Designing a nanobody against a YcfA-like protein, one edit at a time

The starting design is a nanobody, a single-domain antibody fragment, aimed at a bacterial YcfA-like protein. Structures and outcomes here are all computed: they reflect how good the interface is predicted to be, and no experiment stands behind them.

Target sequence: MTKIDKLIARLLAKPKDLTFDELVAIFKSFGFEVGNKGKTSGSRVEFYSEELDISFYTHKPHPSSIVKSYVIKEVIVFLKEKELL
Starting nanobody: QVQLVESGGGLVQAGGSLRLSCAASGSLFKIIFMGWYRQAPGKQRELVAVITSNGRRFYADSVEGRSTISSDNAKNTVYLQLSSLKPEDTAVYYCNADATDPDGDDDLYEYWGQGTQVTVSS

Residues are numbered sequentially along each chain, not by an antibody scheme. In the starting model, all three binding loops meet the target. Ile32 and Phe33 in the first loop and Leu108 in the third rest on a greasy strip formed by the target's Leu12, Ile76 and Val77. Phe58, in the second loop, covers Met1, Asp5, Ile8 and Ala9. Charged pairs surround this core: binder Arg56 with target Asp5, Asp61 with Lys6, and Asp98 and Glu110 with Lys14.

Each variant below is compared with the parent sequence, the best design so far. It becomes the new parent only if it is predicted to be better; otherwise its edits are dropped.

1. Problem: What happens when three second-loop residues change together: serine 53 to asparagine, asparagine 54 to histidine and phenylalanine 58 to leucine? Ser53 hydrogen-bonds to target Lys80 and the backbone of Leu85, Asn54 bonds to the backbone of Glu83 and Leu84, and Phe58 covers Met1, Asp5, Ile8 and Ala9. Solution: The variant is predicted to bind more weakly. Leu58 keeps its predecessor's neighbors, but Asn53 loses Lys80, His54 bonds only to Glu83's backbone, and the whole pose shifts. Lost polar contacts may contribute, though the three edits can't be separated.

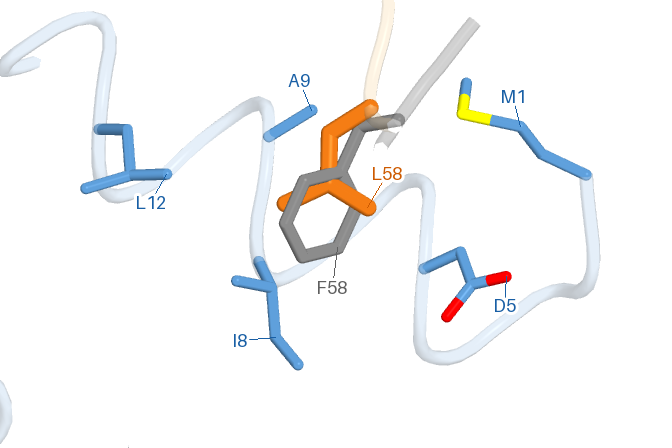
Phenylalanine 58 to leucine beside target Met1, Asp5, Ile8, Ala9 and Leu12, with the old side chain gray, the new one orange and the target blue. Only one of the repeated predictions is pictured each time, with dashes for its possible hydrogen bonds; the text counts only contacts that most of the models share.

2. Problem: Can the edge of the interface take serine 53 to isoleucine along with glutamate 110 to arginine? Ser53 bonds to Lys80 and Leu85's backbone, while Glu110, in the third loop, forms a salt bridge with target Lys14. Solution: The modelled interaction gets weaker. Ile53 now rests on Lys80 without hydrogen bonds. Arg110 reaches the backbone of Leu12 and Ala13, but sits near Lys14 with the same positive charge. That repulsion is a likely cost, although Ile53 may share the blame.

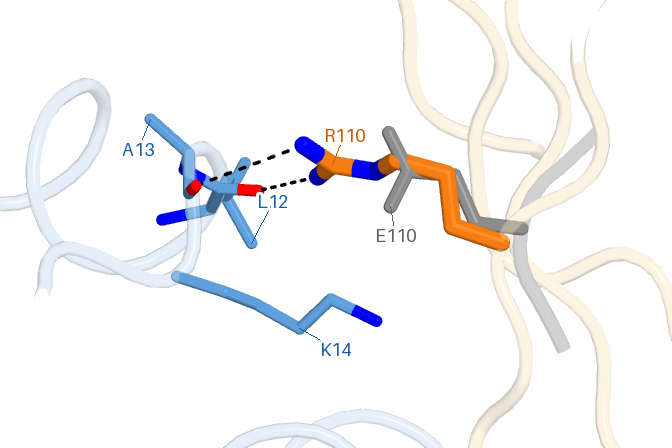
Glutamate 110 to arginine near target Leu12, Ala13 and Lys14.

3. Problem: How much do Ser53's hydrogen bonds to Lys80 and Leu85's backbone matter? Serine 53 to alanine, made alone, removes the hydroxyl group that forms them. Solution: Predicted binding is essentially unchanged, so the parent stays. Ala53 rests against Lys80, and nearby Glu64 gains contact with Met1. The small nonpolar contact perhaps makes up for the missing bonds.

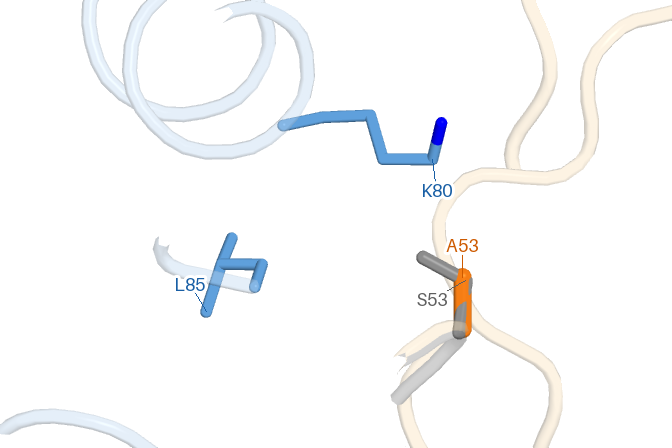
Serine 53 to alanine beside target Lys80 and Leu85.

4. Problem: Does Phe58 need its aromatic ring? This variant pairs phenylalanine 58 to isoleucine with glycine 104 to aspartate, a third-loop site with no lasting contact to the target. Solution: The prediction hardly moves, and the parent is kept. Ile58 still covers Met1, Asp5 and Ile8 but lets go of Ala9, while Arg56 leans onto Ile8. That new contact may offset the smaller side chain; Asp104 touches nothing on the target.

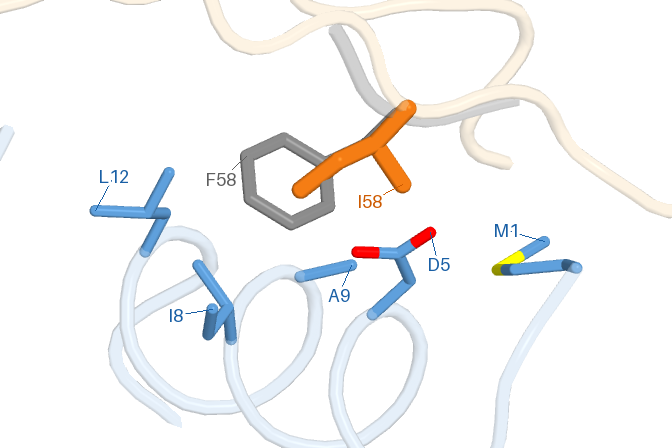
Phenylalanine 58 to isoleucine against target Met1, Asp5, Ile8, Ala9 and Leu12.

5. Problem: What if the ring stays but gains a hydroxyl? Phenylalanine 58 to tyrosine comes with aspartate 98 to glutamine, at the third-loop residue that forms a salt bridge with Lys14. Solution: The pair is predicted to impair binding. Tyr58 reaches Leu12 but leaves Met1, and Gln98 keeps only a hydrogen bond to Lys14. Arg56 also loses its salt bridge with Asp5. Weaker charge pairing is a plausible reason, but the model doesn't show which edit is responsible.

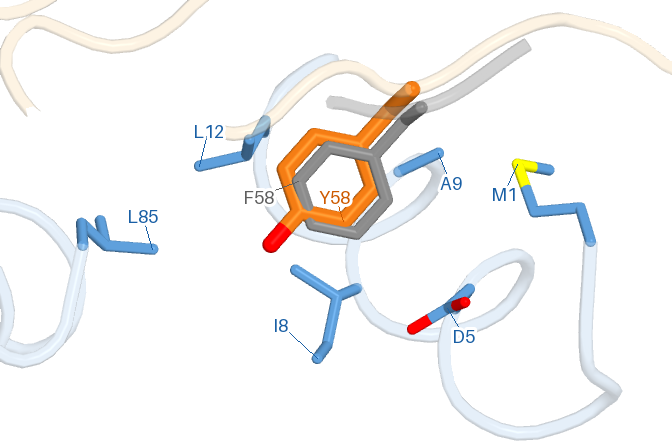
Phenylalanine 58 to tyrosine near target Met1, Asp5, Ile8, Ala9, Leu12 and Leu85.

6. Problem: Is a lysine well placed at position 30, where it lies against target Lys80? Here lysine 30 to serine is joined by aspartate 107 to arginine, at a third-loop site without a lasting target contact. Solution: The variant is predicted to boost binding, and both edits carry forward. Ser30 only grazes Lys80, and Arg107 still finds no partner. Separating two positive charges may help, though Arg107's share is unknown.

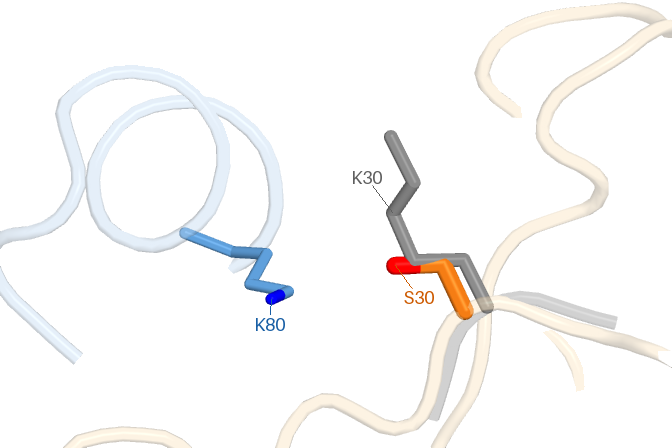
Lysine 30 to serine beside target Lys80.

7. Problem: Would a long, positive side chain suit position 30 after all? Serine 30 to arginine is combined with tyrosine 59 to alanine; in the parent, Ser30 lightly touches Lys80 and Tyr59 lightly touches Met1. Solution: Predicted binding is diminished sharply. The model no longer settles on a trustworthy placement, so there are no new contacts to read. Arginine near Lys80 would bring back like charges, but losing Tyr59's ring could matter as well.

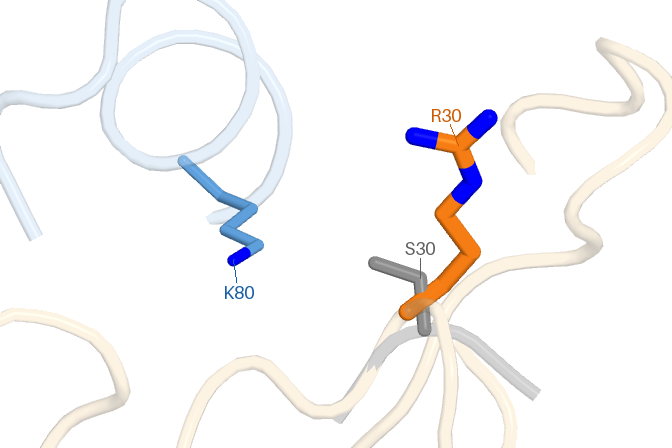
Serine 30 to arginine beside target Lys80.

8. Problem: Is there room for a longer polar side chain at position 52? Threonine 52 to glutamine is the only edit, and Thr52 rests on Leu85 near the end of the target chain. Solution: The variant is predicted to bind far more weakly, again without a dependable pose. Glutamine's extra bulk may not fit beside Leu85, but with no reliable contacts that remains a guess.

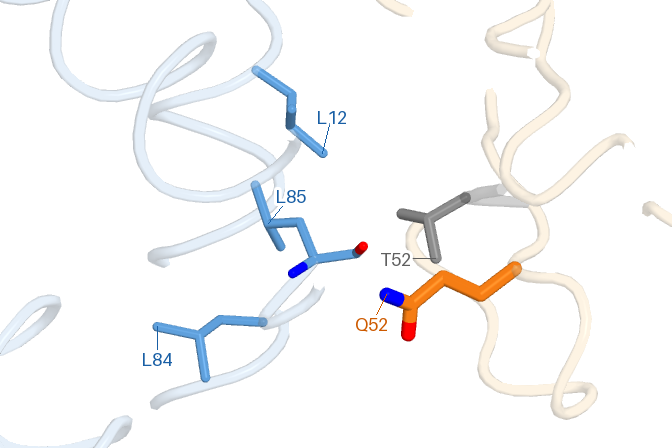
Threonine 52 to glutamine near target Leu12, Leu84 and Leu85.

9. Problem: Does a residue facing away from the target matter? Aspartate 101 to leucine alters a third-loop position with no lasting contact. Solution: Predicted binding stays about level, and the parent is retained. Leu101 finds no target partner either, which fits the flat result.

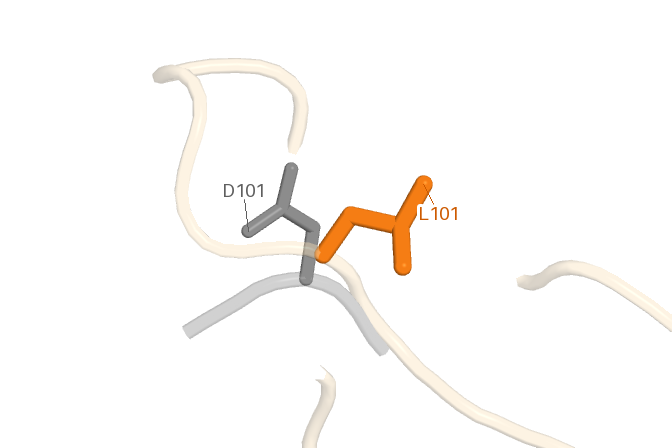
Aspartate 101 to leucine, with no target residue close enough to be drawn.

10. Problem: What does the charge at position 106 do? Asp106, in the third loop, sits close to target Glu81, negative beside negative. Aspartate 106 to lysine reverses the binder's charge. Solution: The modelled interaction gets stronger, and Lys106 joins the parent sequence. It lies along Glu81 and forms a salt bridge with it. As this is the only edit, the gain belongs to it, and turning repulsion into attraction is the likely reason.

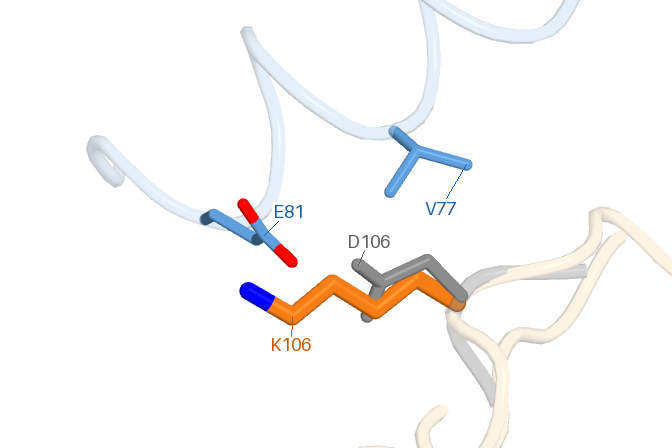
Aspartate 106 to lysine near target Val77 and Glu81.

11. Problem: Can the first two loops be trimmed and reshaped together? The variant carries serine 30 to glycine, phenylalanine 33 to methionine and serine 53 to alanine. Ser30 grazes Lys80, Phe33 rests on Leu12, and Ser53 bonds to Lys80 and Leu85's backbone. Solution: It is predicted to improve binding, and all three edits are kept. Met33 touches Ile76 as well as Leu12, Ala53 rests on Lys80, and Phe58 now reaches Leu12. Wider nonpolar contact is a reasonable explanation, but no single edit can claim the gain.

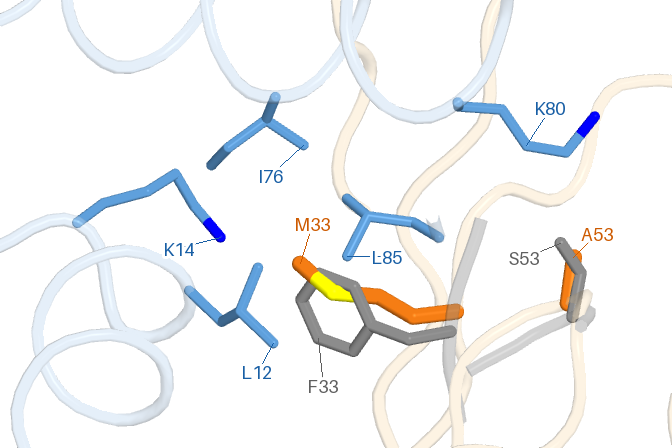
Phenylalanine 33 to methionine and serine 53 to alanine near target Leu12, Lys14, Ile76, Lys80 and Leu85.

12. Problem: With the interface rearranged, how does position 58 respond to isoleucine? Phenylalanine 58 to isoleucine appears with leucine 28 to isoleucine. Phe58 now covers Met1, Asp5, Ile8, Ala9 and Leu12; Leu28 has no lasting target contact. Solution: The variant is predicted to bind more weakly. Ile58 gives up Met1 and Leu12, though Tyr37 gains a hydrogen bond to Leu12's backbone. The smaller side chain probably covers less surface; Ile28 still touches nothing.

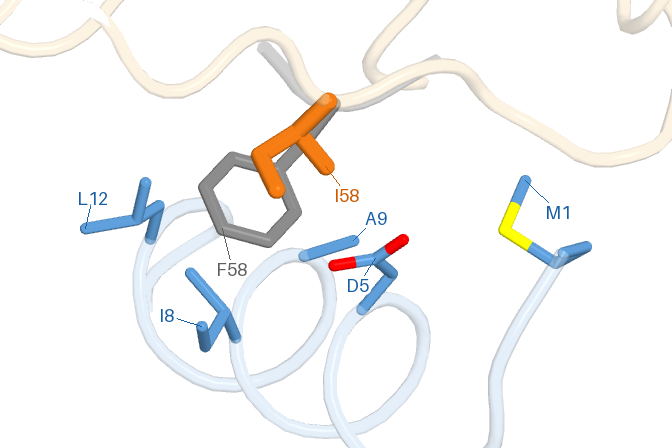
Phenylalanine 58 to isoleucine, from the variant that also changes Leu28, with target Met1, Asp5, Ile8, Ala9 and Leu12.

13. Problem: What does phenylalanine 58 to isoleucine do by itself in this parent, where the ring spans Met1, Asp5, Ile8, Ala9 and Leu12? Solution: Predicted binding falls by a wide margin. Ile58 holds only Ile8 and Ala9, and elsewhere Asp61 loses its salt bridge with Lys6 and Thr100 its contact with Val77. Lost coverage fits the result. The contacts don't fully explain why the same edit looked harmless in the starting design, or milder beside Ile28.

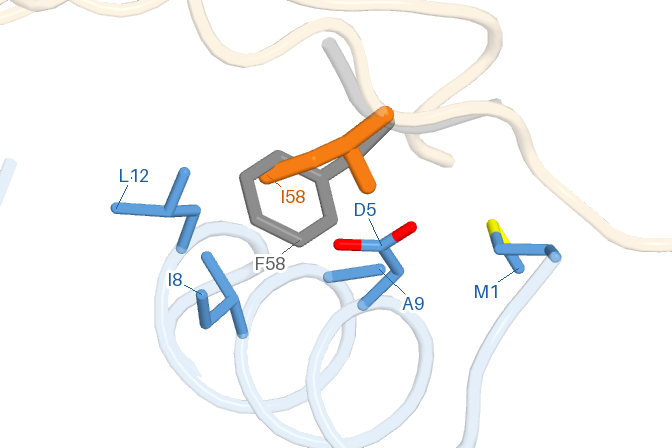
Phenylalanine 58 to isoleucine as a lone edit, with target Met1, Asp5, Ile8, Ala9 and Leu12.

14. Problem: Can the greasy core be resized? Isoleucine 32 to valine, tyrosine 59 to asparagine and leucine 108 to phenylalanine are made together. Ile32 touches Ile76, Val77 and Lys80, Tyr59 brushes Met1, and Leu108 covers Lys14, Lys73, Ile76 and Val77. Solution: The modelled interaction gets weaker. Val32 keeps only Lys80, Phe108 drops Ile76, and Glu110 loses its salt bridge with Lys14. Reduced nonpolar contact around Ile76 is a likely factor, shared among the edits.

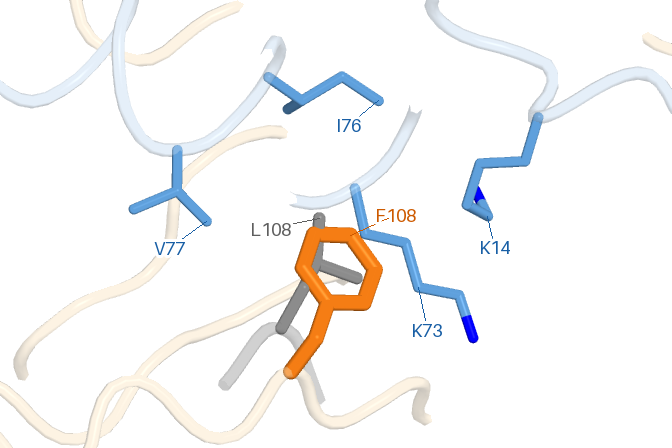
Leucine 108 to phenylalanine near target Lys14, Lys73, Ile76 and Val77.

15. Problem: How do a proline in the first loop and a shorter acid in the third fare? The edits are isoleucine 32 to proline and glutamate 110 to aspartate. Ile32 rests on Ile76, Val77 and Lys80; Glu110 pairs with Lys14. Solution: Together they are predicted to impair binding. Pro32 and Asp110 both lose their target contacts, despite a new bond from Ile31's backbone to Lys80. Asp110 may simply be too short to reach Lys14, but either edit could be the costly one.

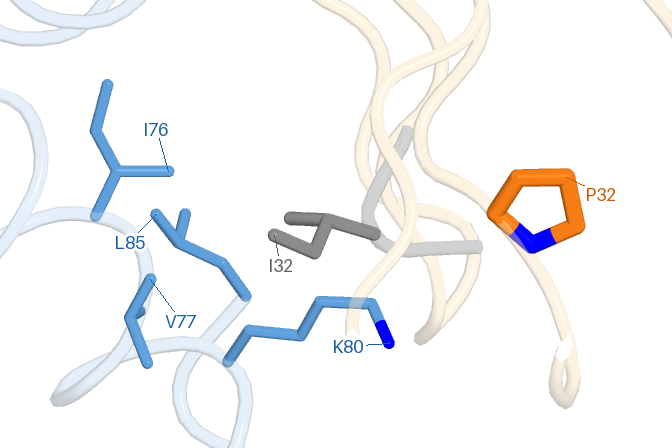
Isoleucine 32 to proline near target Ile76, Val77, Lys80 and Leu85.

16. Problem: Do residues outside the contact zone matter? Leucine 28 to isoleucine and arginine 57 to alanine change two positions that have no lasting target contact. Solution: The variant is predicted to bind more weakly. Ala57 only grazes Met1, while Ile32 loses touch with Val77. These small changes don't clearly explain the drop.

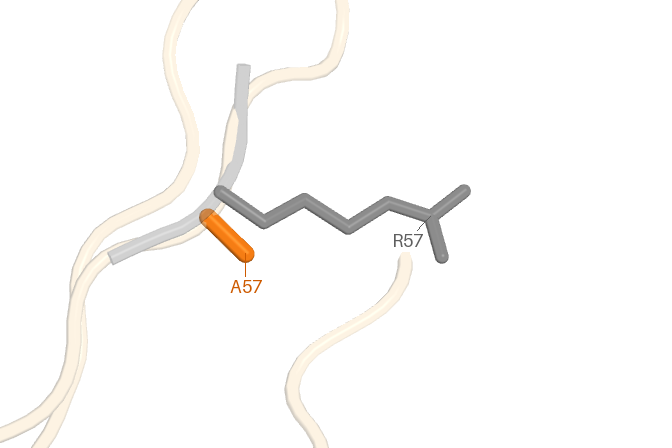
Arginine 57 to alanine, with no target residue close enough to be drawn.

17. Problem: Is glycine 30, which touches nothing, better than the serine it replaced? Glycine 30 to serine tests this alone. Solution: Predicted binding is about the same, so glycine stays. Ser30 hydrogen-bonds to Lys80, but Glu110's salt bridge with Lys14 disappears. The two changes may roughly cancel.

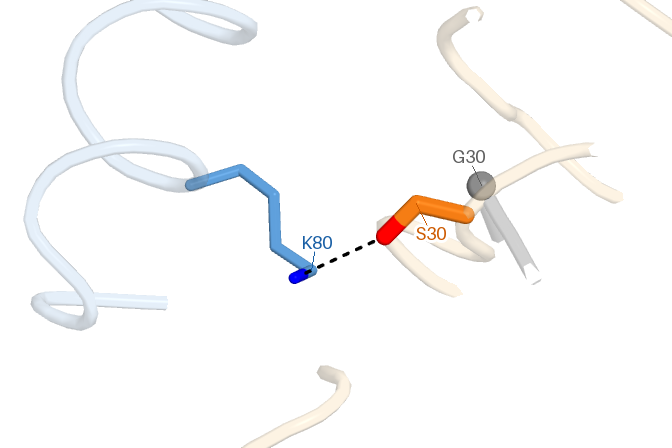
Glycine 30 to serine beside target Lys80.

18. Problem: Does the shape of the side chain at position 32 matter when its size does not change? Isoleucine 32 to leucine is a lone edit at the residue touching Ile76, Val77 and Lys80. Solution: The variant is predicted to bind far more weakly. Leu32 loses Ile76, and Glu110 switches its salt bridge from Lys14 to Lys73. Leucine's different branching may fit less well, though so large a drop exceeds what these contacts explain.

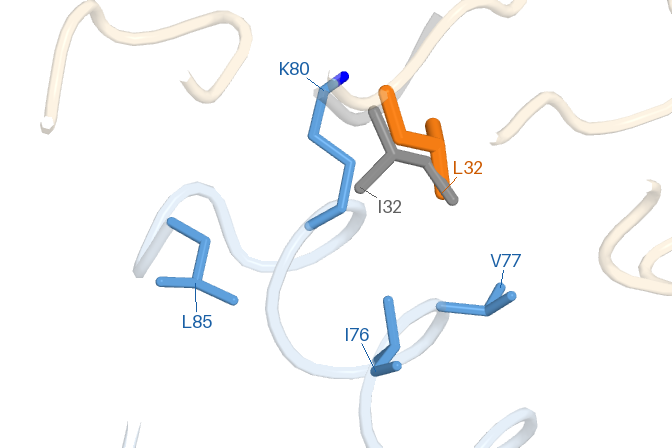
Isoleucine 32 to leucine near target Ile76, Val77, Lys80 and Leu85.

19. Problem: Can new contacts at positions 56 and 59 accompany leucine at 32? Isoleucine 32 to leucine is joined by arginine 56 to methionine and tyrosine 59 to tryptophan. Ile32 touches Ile76, Val77 and Lys80, Arg56 pairs with Asp5, and Tyr59 brushes Met1. Solution: Binding is predicted to be weaker. Met56 rests on Leu85 and Trp59 on Met1, but Leu32 again misses Ile76, and the salt bridge to Asp5 is gone. Methionine has no charge to replace it, a probable part of the loss.

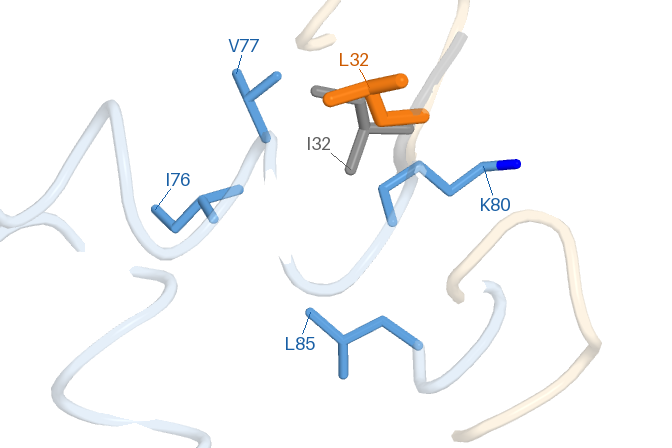
Isoleucine 32 to leucine, from the variant that also changes Arg56 and Tyr59, near target Ile76, Val77, Lys80 and Leu85.

The best design is therefore the parent left standing after the last variant. It differs from the start by glycine 30, methionine 33, alanine 53, lysine 106 and arginine 107, and is predicted to bind much more tightly.

Final nanobody: QVQLVESGGGLVQAGGSLRLSCAASGSLFGIIMMGWYRQAPGKQRELVAVITANGRRFYADSVEGRSTISSDNAKNTVYLQLSSLKPEDTAVYYCNADATDPDGDKRLYEYWGQGTQVTVSS

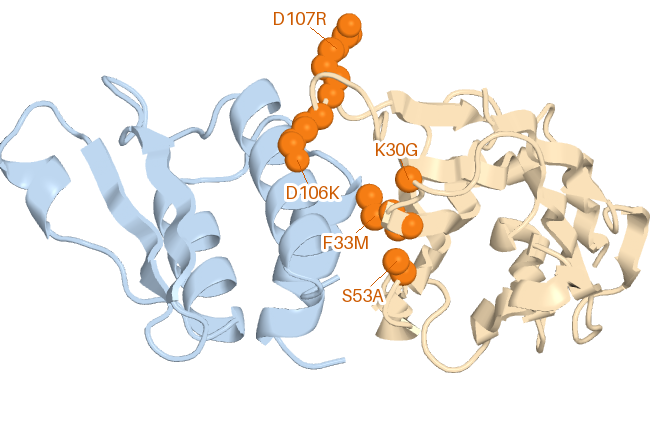
The whole final complex, target pale blue and binder pale orange, with the side chains that differ from the start shown as orange spheres.

What this target wants from a binder, as far as the predictions go, is a nonpolar center ringed by matched charges. Position 32 favors isoleucine against Ile76, Val77 and Lys80: leucine alone does badly, and valine and proline appear only in weaker combinations. Position 58 favors phenylalanine across Met1, Ile8, Ala9 and Leu12, although isoleucine was tolerated in the starting design. Leucine at 108 and methionine at 33 complete the center, but neither was tested alone.

Around that center, lysine 106 opposite Glu81 is the clearest charge lesson. Arg56 facing Asp5, and Asp98 and Glu110 facing Lys14, look worth keeping, with less certainty: their replacements always came with other edits, and Glu110's salt bridge can vanish without a predicted loss.

Near Lys80, position 30 does well with glycine or serine, while the predictions lean against lysine and arginine there. Position 53 accepts alanine, and position 52 favors compact threonine over glutamine. The things to avoid are like charges facing each other, extra length beside Leu85, and swaps in the center that give up contact with Ile76 or Leu12.